# Reading a nanobody interface with NifZ, edit by edit

The target is the nitrogen fixation protein NifZ from a Rhodocyclaceae bacterium, possibly a single domain of it.

Target sequence: MDESRFRIGEMVFASARILNDGGLPDLALDAVIAEAGSKGVVVRCGHLAELPDAEVFLVRFEDAGGTLGPPVGCLAEELASAPPA

Starting nanobody: EVQLVESGGGLVKPGGSLRLSCAASGFTISNRLLAWFRQAPGKEREFVSAIFRSGITHYADSVKGRFTISRDNAKNSLYLQMNSLRAEDTAVYYCAAHQGGFRGSNIDSDSYYWGQGTLVTVSS

The two are predicted to dock like this:
């Protein structure tokens, strides 16, 4: 089943561990940005250059203390509207 | 030097299959978004398929169910298995790799490495 698109301001959850792919230069390659189940908020929506069907959502995930981190690009498949089981 | 080199193109009859390969050198593909595009004569380049580091794949509607993208990180190579080929699949096929990561906020950047292309002709 296709998942719904997410809206700006929507609370979302990482459906799997999210790693730095090199796009956040202040973090090491493959550094963990969010563990599966991490809660965050969508702050921007768009799509990758040259890939019009590849939606990307910028999400600020909460750290262990509840502080929001920087915006992180996520695919729709990497996010869920509800906490994973 | 960064290079992407496609191979495996050729002439095939409708209904046939081809497997395209793309060998990368000068960089490691393992953490990158990789994609295939194609350009038919007189048309704009169009998206065919993409594969992300996570294994998530995307396909253009016109090729879903017929084409399969895959990667082999040990061989630093990207592949496109094309089945049930049709005349409209005739095009030069290009391998592409996103230069940076998409985790940053500049998600509409068009910074890709591009190969030179391999010709696929589907004809009776």

The site on NifZ combines hydrophobic residues (Leu48, Leu51, Val56, Leu75), a loop running through Asp21, Gly22 and Gly23, and further acidic residues, including Glu50, Glu77 and Glu78. The nanobody meets it with its three binding loops, CDR1 to CDR3, and part of its framework.

All structures and outcomes here come from computational predictions of the interface, and none is measured. Each variant edits the baseline, the best nanobody so far. Numbering runs sequentially along each chain, without an antibody scheme.

## 1. Position 104

What happens if we change glycine 104 to arginine in CDR3? The variant is predicted to bind more weakly, so glycine stays. Glycine only grazes target Gly23, Leu24 and Leu58. Arginine rests against Gly23, but binder Ile107 loses target Gly46, suggesting that the loop accommodates a long side chain poorly.

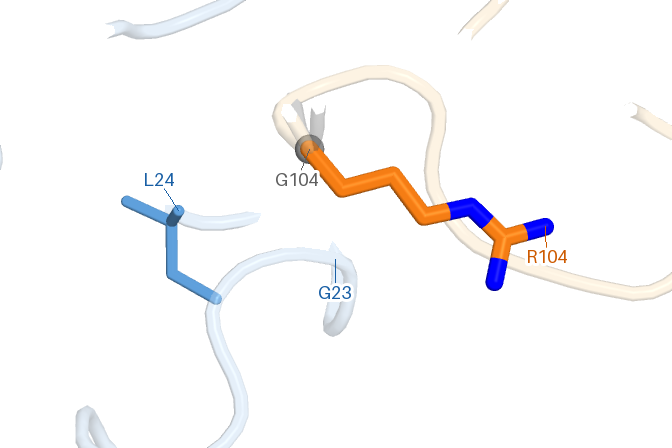
Glycine 104 to arginine near target Gly23 and Leu24, with the old residue gray, the new orange and the target blue. Dashes in these pictures mark polar contacts in a single prediction; a bond that most other predictions lack is treated as absent in the text.

## 2. Position 58

How about histidine 58 to tyrosine in CDR2? Predicted binding is about the same, and the baseline stands. Both rings touch target Ala54 and hydrogen-bond to Glu77. Tyrosine trades packing against Glu77 for packing against Asp53, apparently an even exchange.

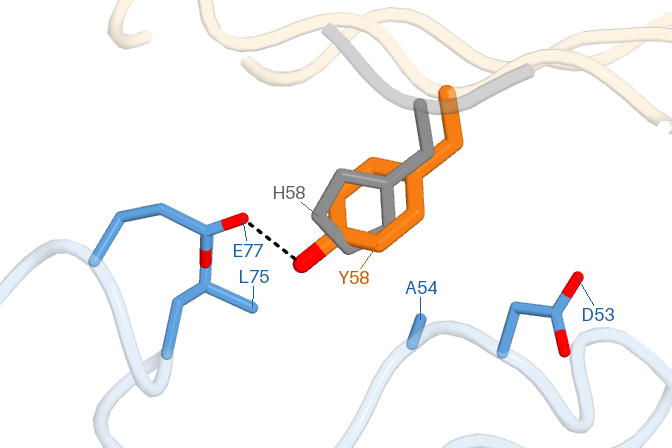
Histidine 58 to tyrosine beside target Asp53, Ala54, Leu75 and Glu77.

## 3. Position 52

What does phenylalanine 52 to threonine do in CDR2? This nanobody is predicted to bind far more weakly and is set aside. Phenylalanine lies against target Leu48 and Leu75, a hydrophobic pairing that small, polar threonine probably cannot replace. The variant yields no reliable bound structure, so its contacts are unknown.

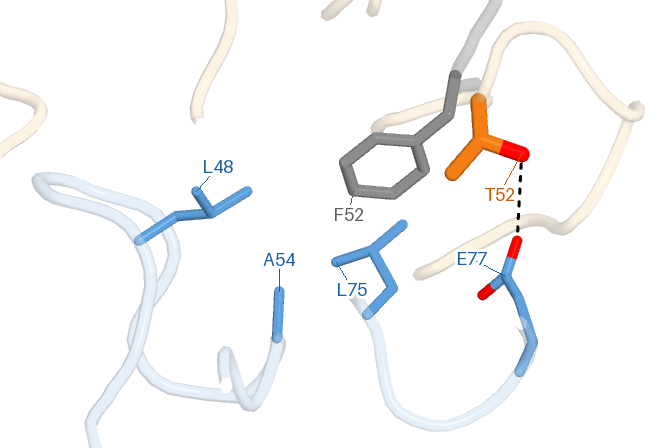
Phenylalanine 52 to threonine near target Leu48, Ala54, Leu75 and Glu77.

## 4. Position 52

And phenylalanine 52 to valine? Binding is again predicted to be far weaker, leaving the baseline unchanged. The variant cannot be placed on NifZ with confidence. Since valine is hydrophobic too, the ring's size and shape probably matter in reaching the target's leucines.

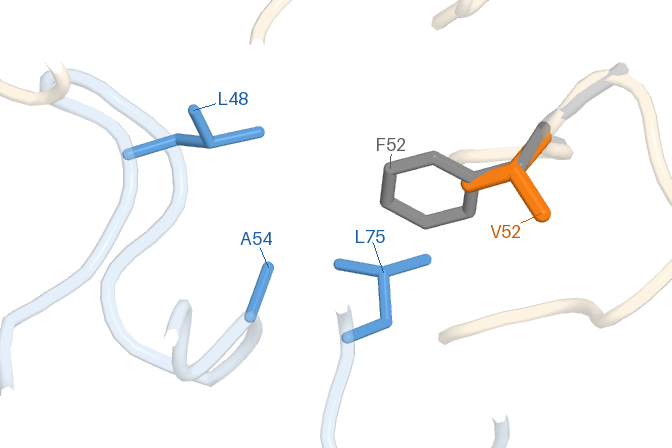
Phenylalanine 52 to valine near target Leu48, Ala54 and Leu75.

## 5. Position 112

Near the end of CDR3, what follows from tyrosine 112 to isoleucine? The variant is predicted to bind more weakly and is dropped. Tyrosine contacts target Ala49 and Glu50 and hydrogen-bonds to the Ala49 backbone. Isoleucine keeps only Glu50, perhaps because a branched side chain covers this loop less well than a flat ring.

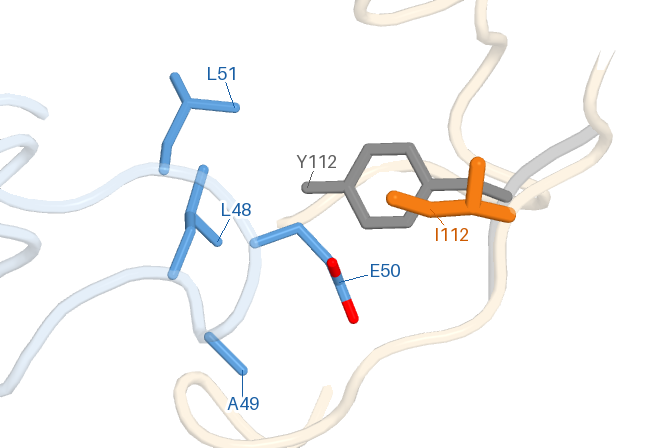
Tyrosine 112 to isoleucine beside target Leu48, Ala49, Glu50 and Leu51.

## 6. Positions 58 and 112

What if we pair histidine 58 to tyrosine with tyrosine 112 to phenylalanine? Predicted binding hardly changes, and neither edit is kept. Binder Tyr58 preserves the hydrogen bond to target Glu77 and adds Asp53. Binder Phe112, lacking a hydroxyl, gives up target Ala49 but retains Glu50 and reaches Leu51. New packing may offset the lost hydrogen bond.

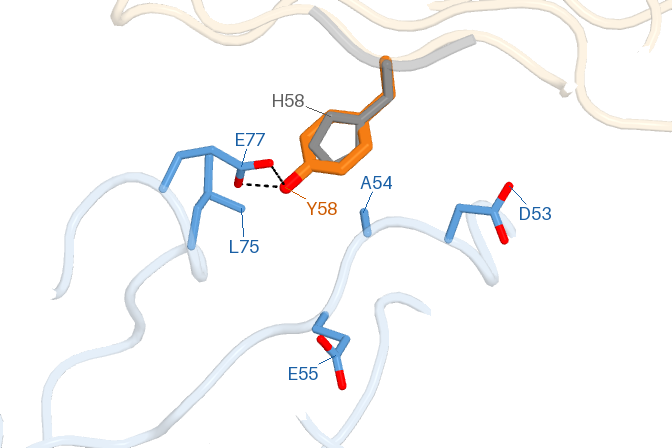
Histidine 58 to tyrosine among target Asp53, Ala54, Glu55, Leu75 and Glu77.

## 7. Position 101

How does CDR3 respond to glycine 101 to tyrosine? The variant is predicted to bind more tightly and becomes the baseline. Glycine merely brushes target Asp21, Gly22 and Gly23, whereas tyrosine packs against all three. The target's glycines leave their backbone exposed, which plausibly suits a flat ring. Elsewhere, contacts are exchanged: binder Leu33 gains target Leu48, for example, while binder Asn31 loses target Leu29.

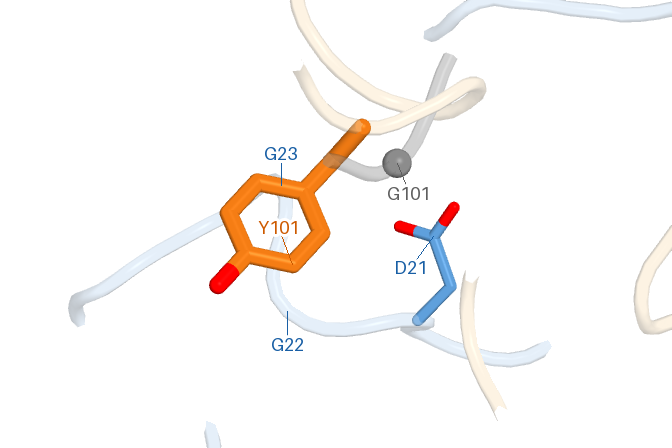
Glycine 101 to tyrosine beside target Asp21, Gly22 and Gly23.

## 8. Position 52

With binder Tyr101 in place, what comes of phenylalanine 52 to valine? Far weaker binding is predicted, so phenylalanine remains. Valine reaches target Leu75 but misses Leu48. Binder Ile56 also loses target Leu75, and binder Trp114 loses target Glu50, suggesting that the ring supports packing beyond its own.

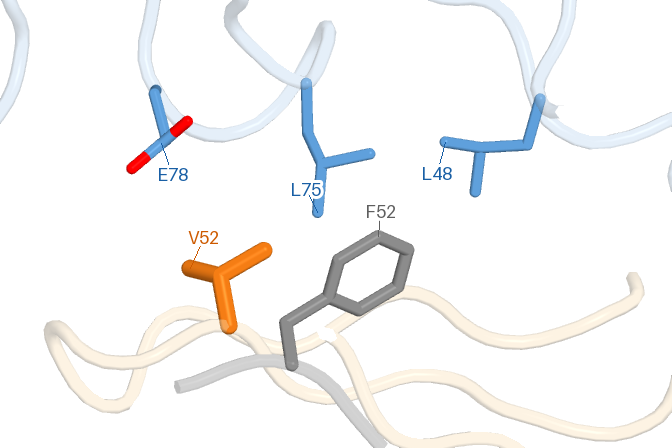
Phenylalanine 52 to valine near target Leu48, Leu75 and Glu78.

## 9. Positions 102 and 108

What do you expect from phenylalanine 102 to methionine with aspartate 108 to glutamate, both in CDR3? The variant is predicted to bind far more weakly, and both edits are discarded. Binder Phe102 sits against target Leu48, Val56, Gly73, Cys74 and Leu75, its backbone hydrogen-bonded to Asp21. Methionine instead meets target Gly23 and Leu24 as the nanobody shifts position.

Binder Asp108 forms a salt bridge with target Arg44, while glutamate only skims target His47 and Ala49. Either edit, or both, could be responsible.

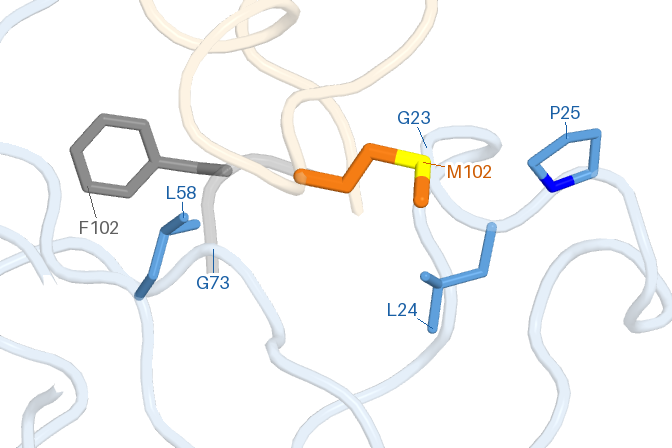
Phenylalanine 102 to methionine, with the old binder overlaid on the new pose, near target Gly23, Leu24, Pro25, Leu58 and Gly73.

## 10. Position 102

What about phenylalanine 102 to tyrosine alone? It is predicted to bind far more weakly, so the baseline holds. Tyrosine keeps the backbone hydrogen bond to target Asp21 and touches Gly73 and Leu75, but loses Leu48, Val56 and Cys74. This largely hydrophobic spot seems to lack the room, or a polar partner, for one added hydroxyl.

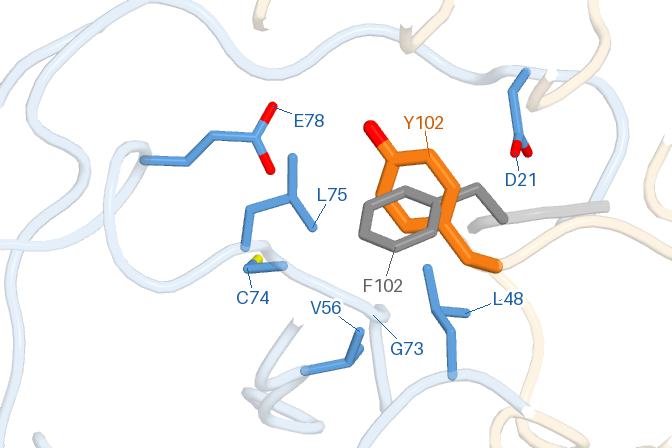
Phenylalanine 102 to tyrosine among target Asp21, Leu48, Val56, Gly73, Cys74 and Leu75.

## 11. Positions 105 and 112

How does serine 105 to valine fare alongside tyrosine 112 to phenylalanine? This CDR3 variant is predicted to bind more tightly, and both edits enter the baseline. Serine makes only glancing contact with target Arg44, Leu58 and Pro71, while valine settles against Leu48. Binder Phe112 gives up target Ala49, keeps Glu50 and Leu51, and adds Leu48 and a backbone hydrogen bond to Glu50.

Hydrophobic packing around target Leu48 may outweigh the losses, which include the salt bridge from binder Arg45 to target Glu50. This comparison alone cannot divide the credit.

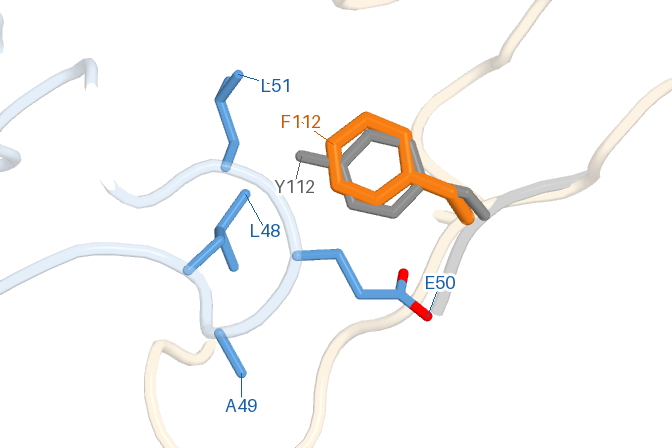
Tyrosine 112 to phenylalanine beside target Leu48, Ala49, Glu50 and Leu51.

## 12. Position 105

What if we change valine 105 to serine, keeping binder Phe112? Weaker binding is predicted, so valine stays. Its packing against target Leu48 gives way to faint contacts with Leu48, Val56, Leu58 and Gly73. This isolates a contribution from valine, probably because its methyl groups suit a leucine neighbor better than a hydroxyl does.

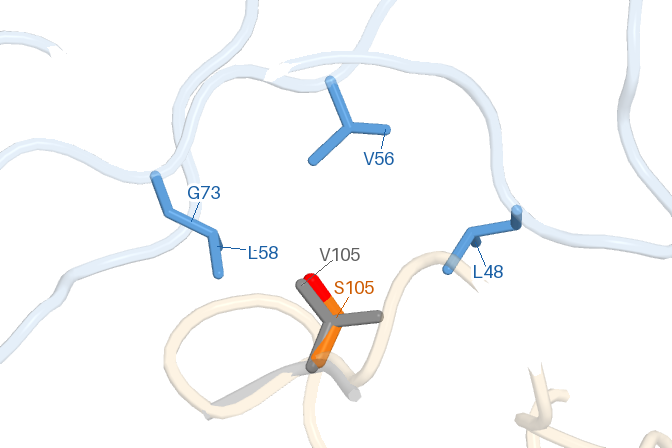
Valine 105 to serine near target Leu48, Val56, Leu58 and Gly73.

## 13. Position 53

Back in CDR2, what is the effect of arginine 53 to serine? The nanobody is predicted to bind more tightly, making this the new baseline. Arginine touches target Asp21 and forms a salt bridge with Asp30. Serine gives up that bridge but keeps the Asp21 contact and adds a hydrogen bond to it. A short polar side chain may cost less to hold still than a long, flexible one.

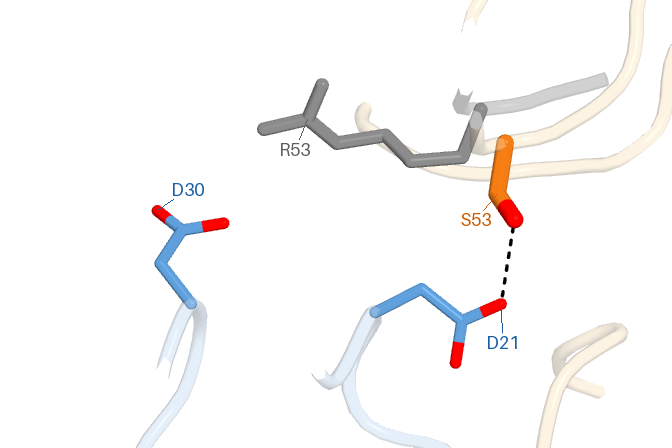
Arginine 53 to serine beside target Asp21 and Asp30.

## 14. Position 52

Next to binder Ser53, how does phenylalanine 52 to valine behave? The variant is predicted to bind far more weakly and is rejected. Both side chains touch target Leu75, so their direct partners do not explain the gap. However, binder Ser53 loses its hydrogen bond and packing with target Asp21, and binder Ile56 loses target Leu75. The ring probably helps position its neighbors.

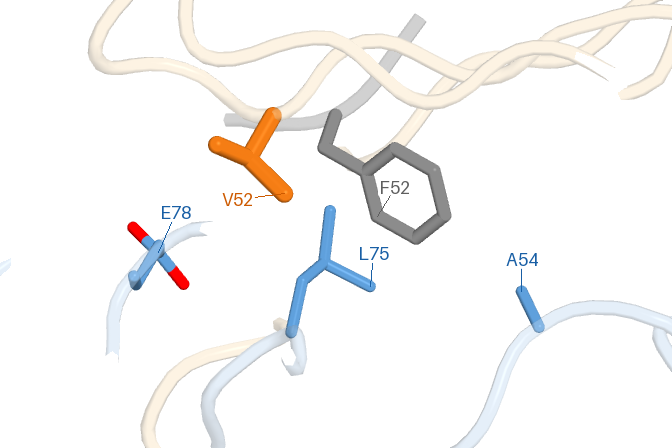
Phenylalanine 52 to valine near target Ala54, Leu75 and Glu78.

## 15. Position 101

Where does tyrosine 101 to proline take us? Predicted binding is far weaker, and tyrosine is retained. Both residues contact target Asp21, Gly22 and Gly23, and the only loss is between binder His58 and target Leu75. The contacts explain little here. Proline may offer too little surface or constrain the CDR3 backbone unfavorably.

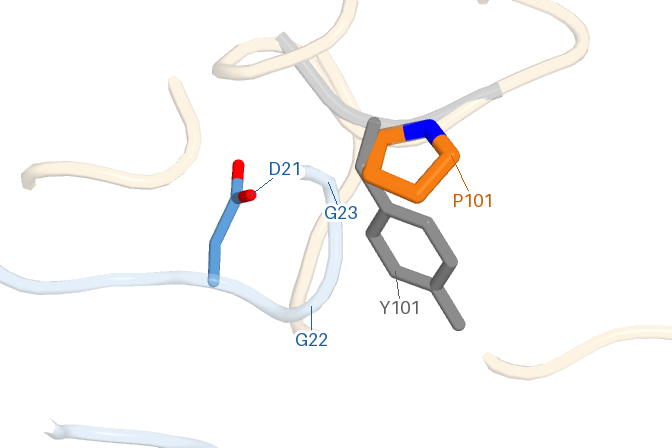
Tyrosine 101 to proline beside target Asp21, Gly22 and Gly23.

## 16. Positions 29 and 98

What happens with isoleucine 29 to leucine in CDR1 plus histidine 98 to arginine in CDR3? The variant is predicted to bind far more weakly, so neither is adopted. Before and after, position 29 has no consistent target contact and position 98 scarcely reaches target Leu48. Yet binder Ser53 loses target Asp21, and binder Phe37 loses target Leu51. An indirect change in loop shape is plausible, though neither edit can be singled out.

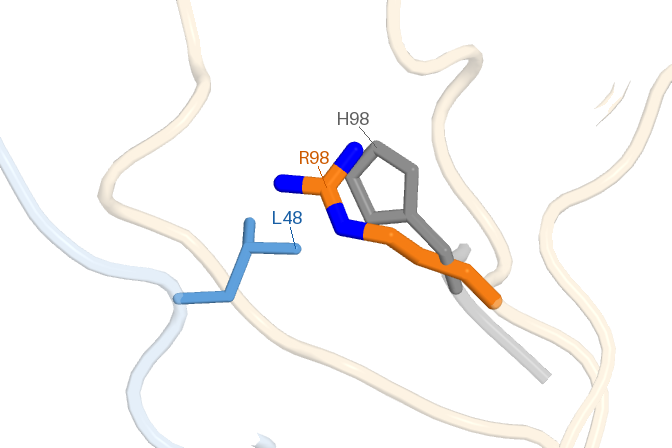
Histidine 98 to arginine near target Leu48.

## 17. Position 106

What does asparagine 106 to phenylalanine bring to CDR3? It is predicted to bind more weakly, and the baseline stands. Asparagine lightly touches target Leu48, while phenylalanine finds no lasting partner. Among other shifts, binder Phe112 loses target Leu48 and binder Phe37 loses target Leu51. The ring may disturb existing packing without supplying its own.

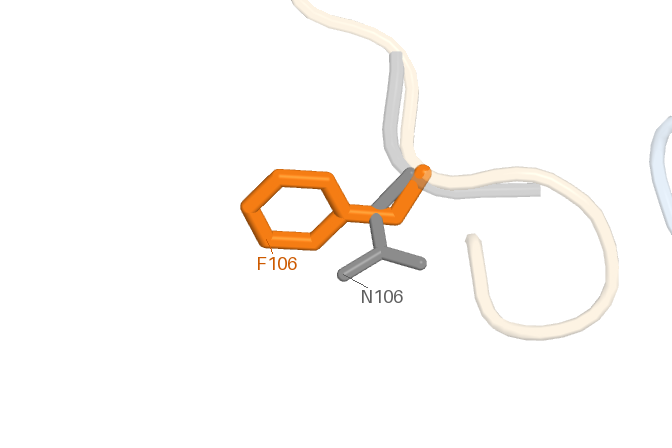
Asparagine 106 to phenylalanine, with no target residue close enough to draw.

## The resulting design

The best design carries arginine 53 to serine, glycine 101 to tyrosine, serine 105 to valine and tyrosine 112 to phenylalanine. It is predicted to bind far more tightly than the starting nanobody, with a confidently modelled interface.

Final sequence: EVQLVESGGGLVKPGGSLRLSCAASGFTISNRLLAWFRQAPGKEREFVSAIFSSGITHYADSVKGRFTISRDNAKNSLYLQMNSLRAEDTAVYYCAAHQGYFRGVNIDSDSFYWGQGTLVTVSS

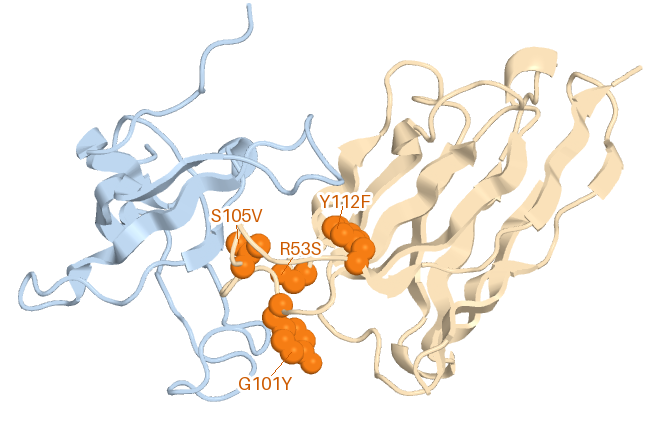
The final complex, with NifZ pale blue, the nanobody pale orange and the changed side chains as orange spheres.

## What NifZ wants from a binder

The predictions favor phenylalanine at binder positions 52 and 102, both against target Leu75, with Phe102 also covering target Val56, Gly73 and Cys74. Around them, they favor tyrosine at 101 against the target's glycine-rich loop, small polar serine at 53 for target Asp21, and hydrophobic valine at 105 for target Leu48. Position 112 appears to want an aromatic ring, though phenylalanine's advantage over tyrosine is not isolated.

The modelled interface also holds binder Arg103 against target Glu78 and nearby backbone, binder Asp108 against target Arg44, and binder His58 against target Glu77. The first two are never edited alone, and tyrosine serves about equally at 58.

The predictions argue against shrinking binder Phe52, adding a hydroxyl to Phe102, or placing proline at 101, arginine at 104 or phenylalanine at 106. They also call for care with residues that hardly meet NifZ, since edits there can disturb contacts elsewhere.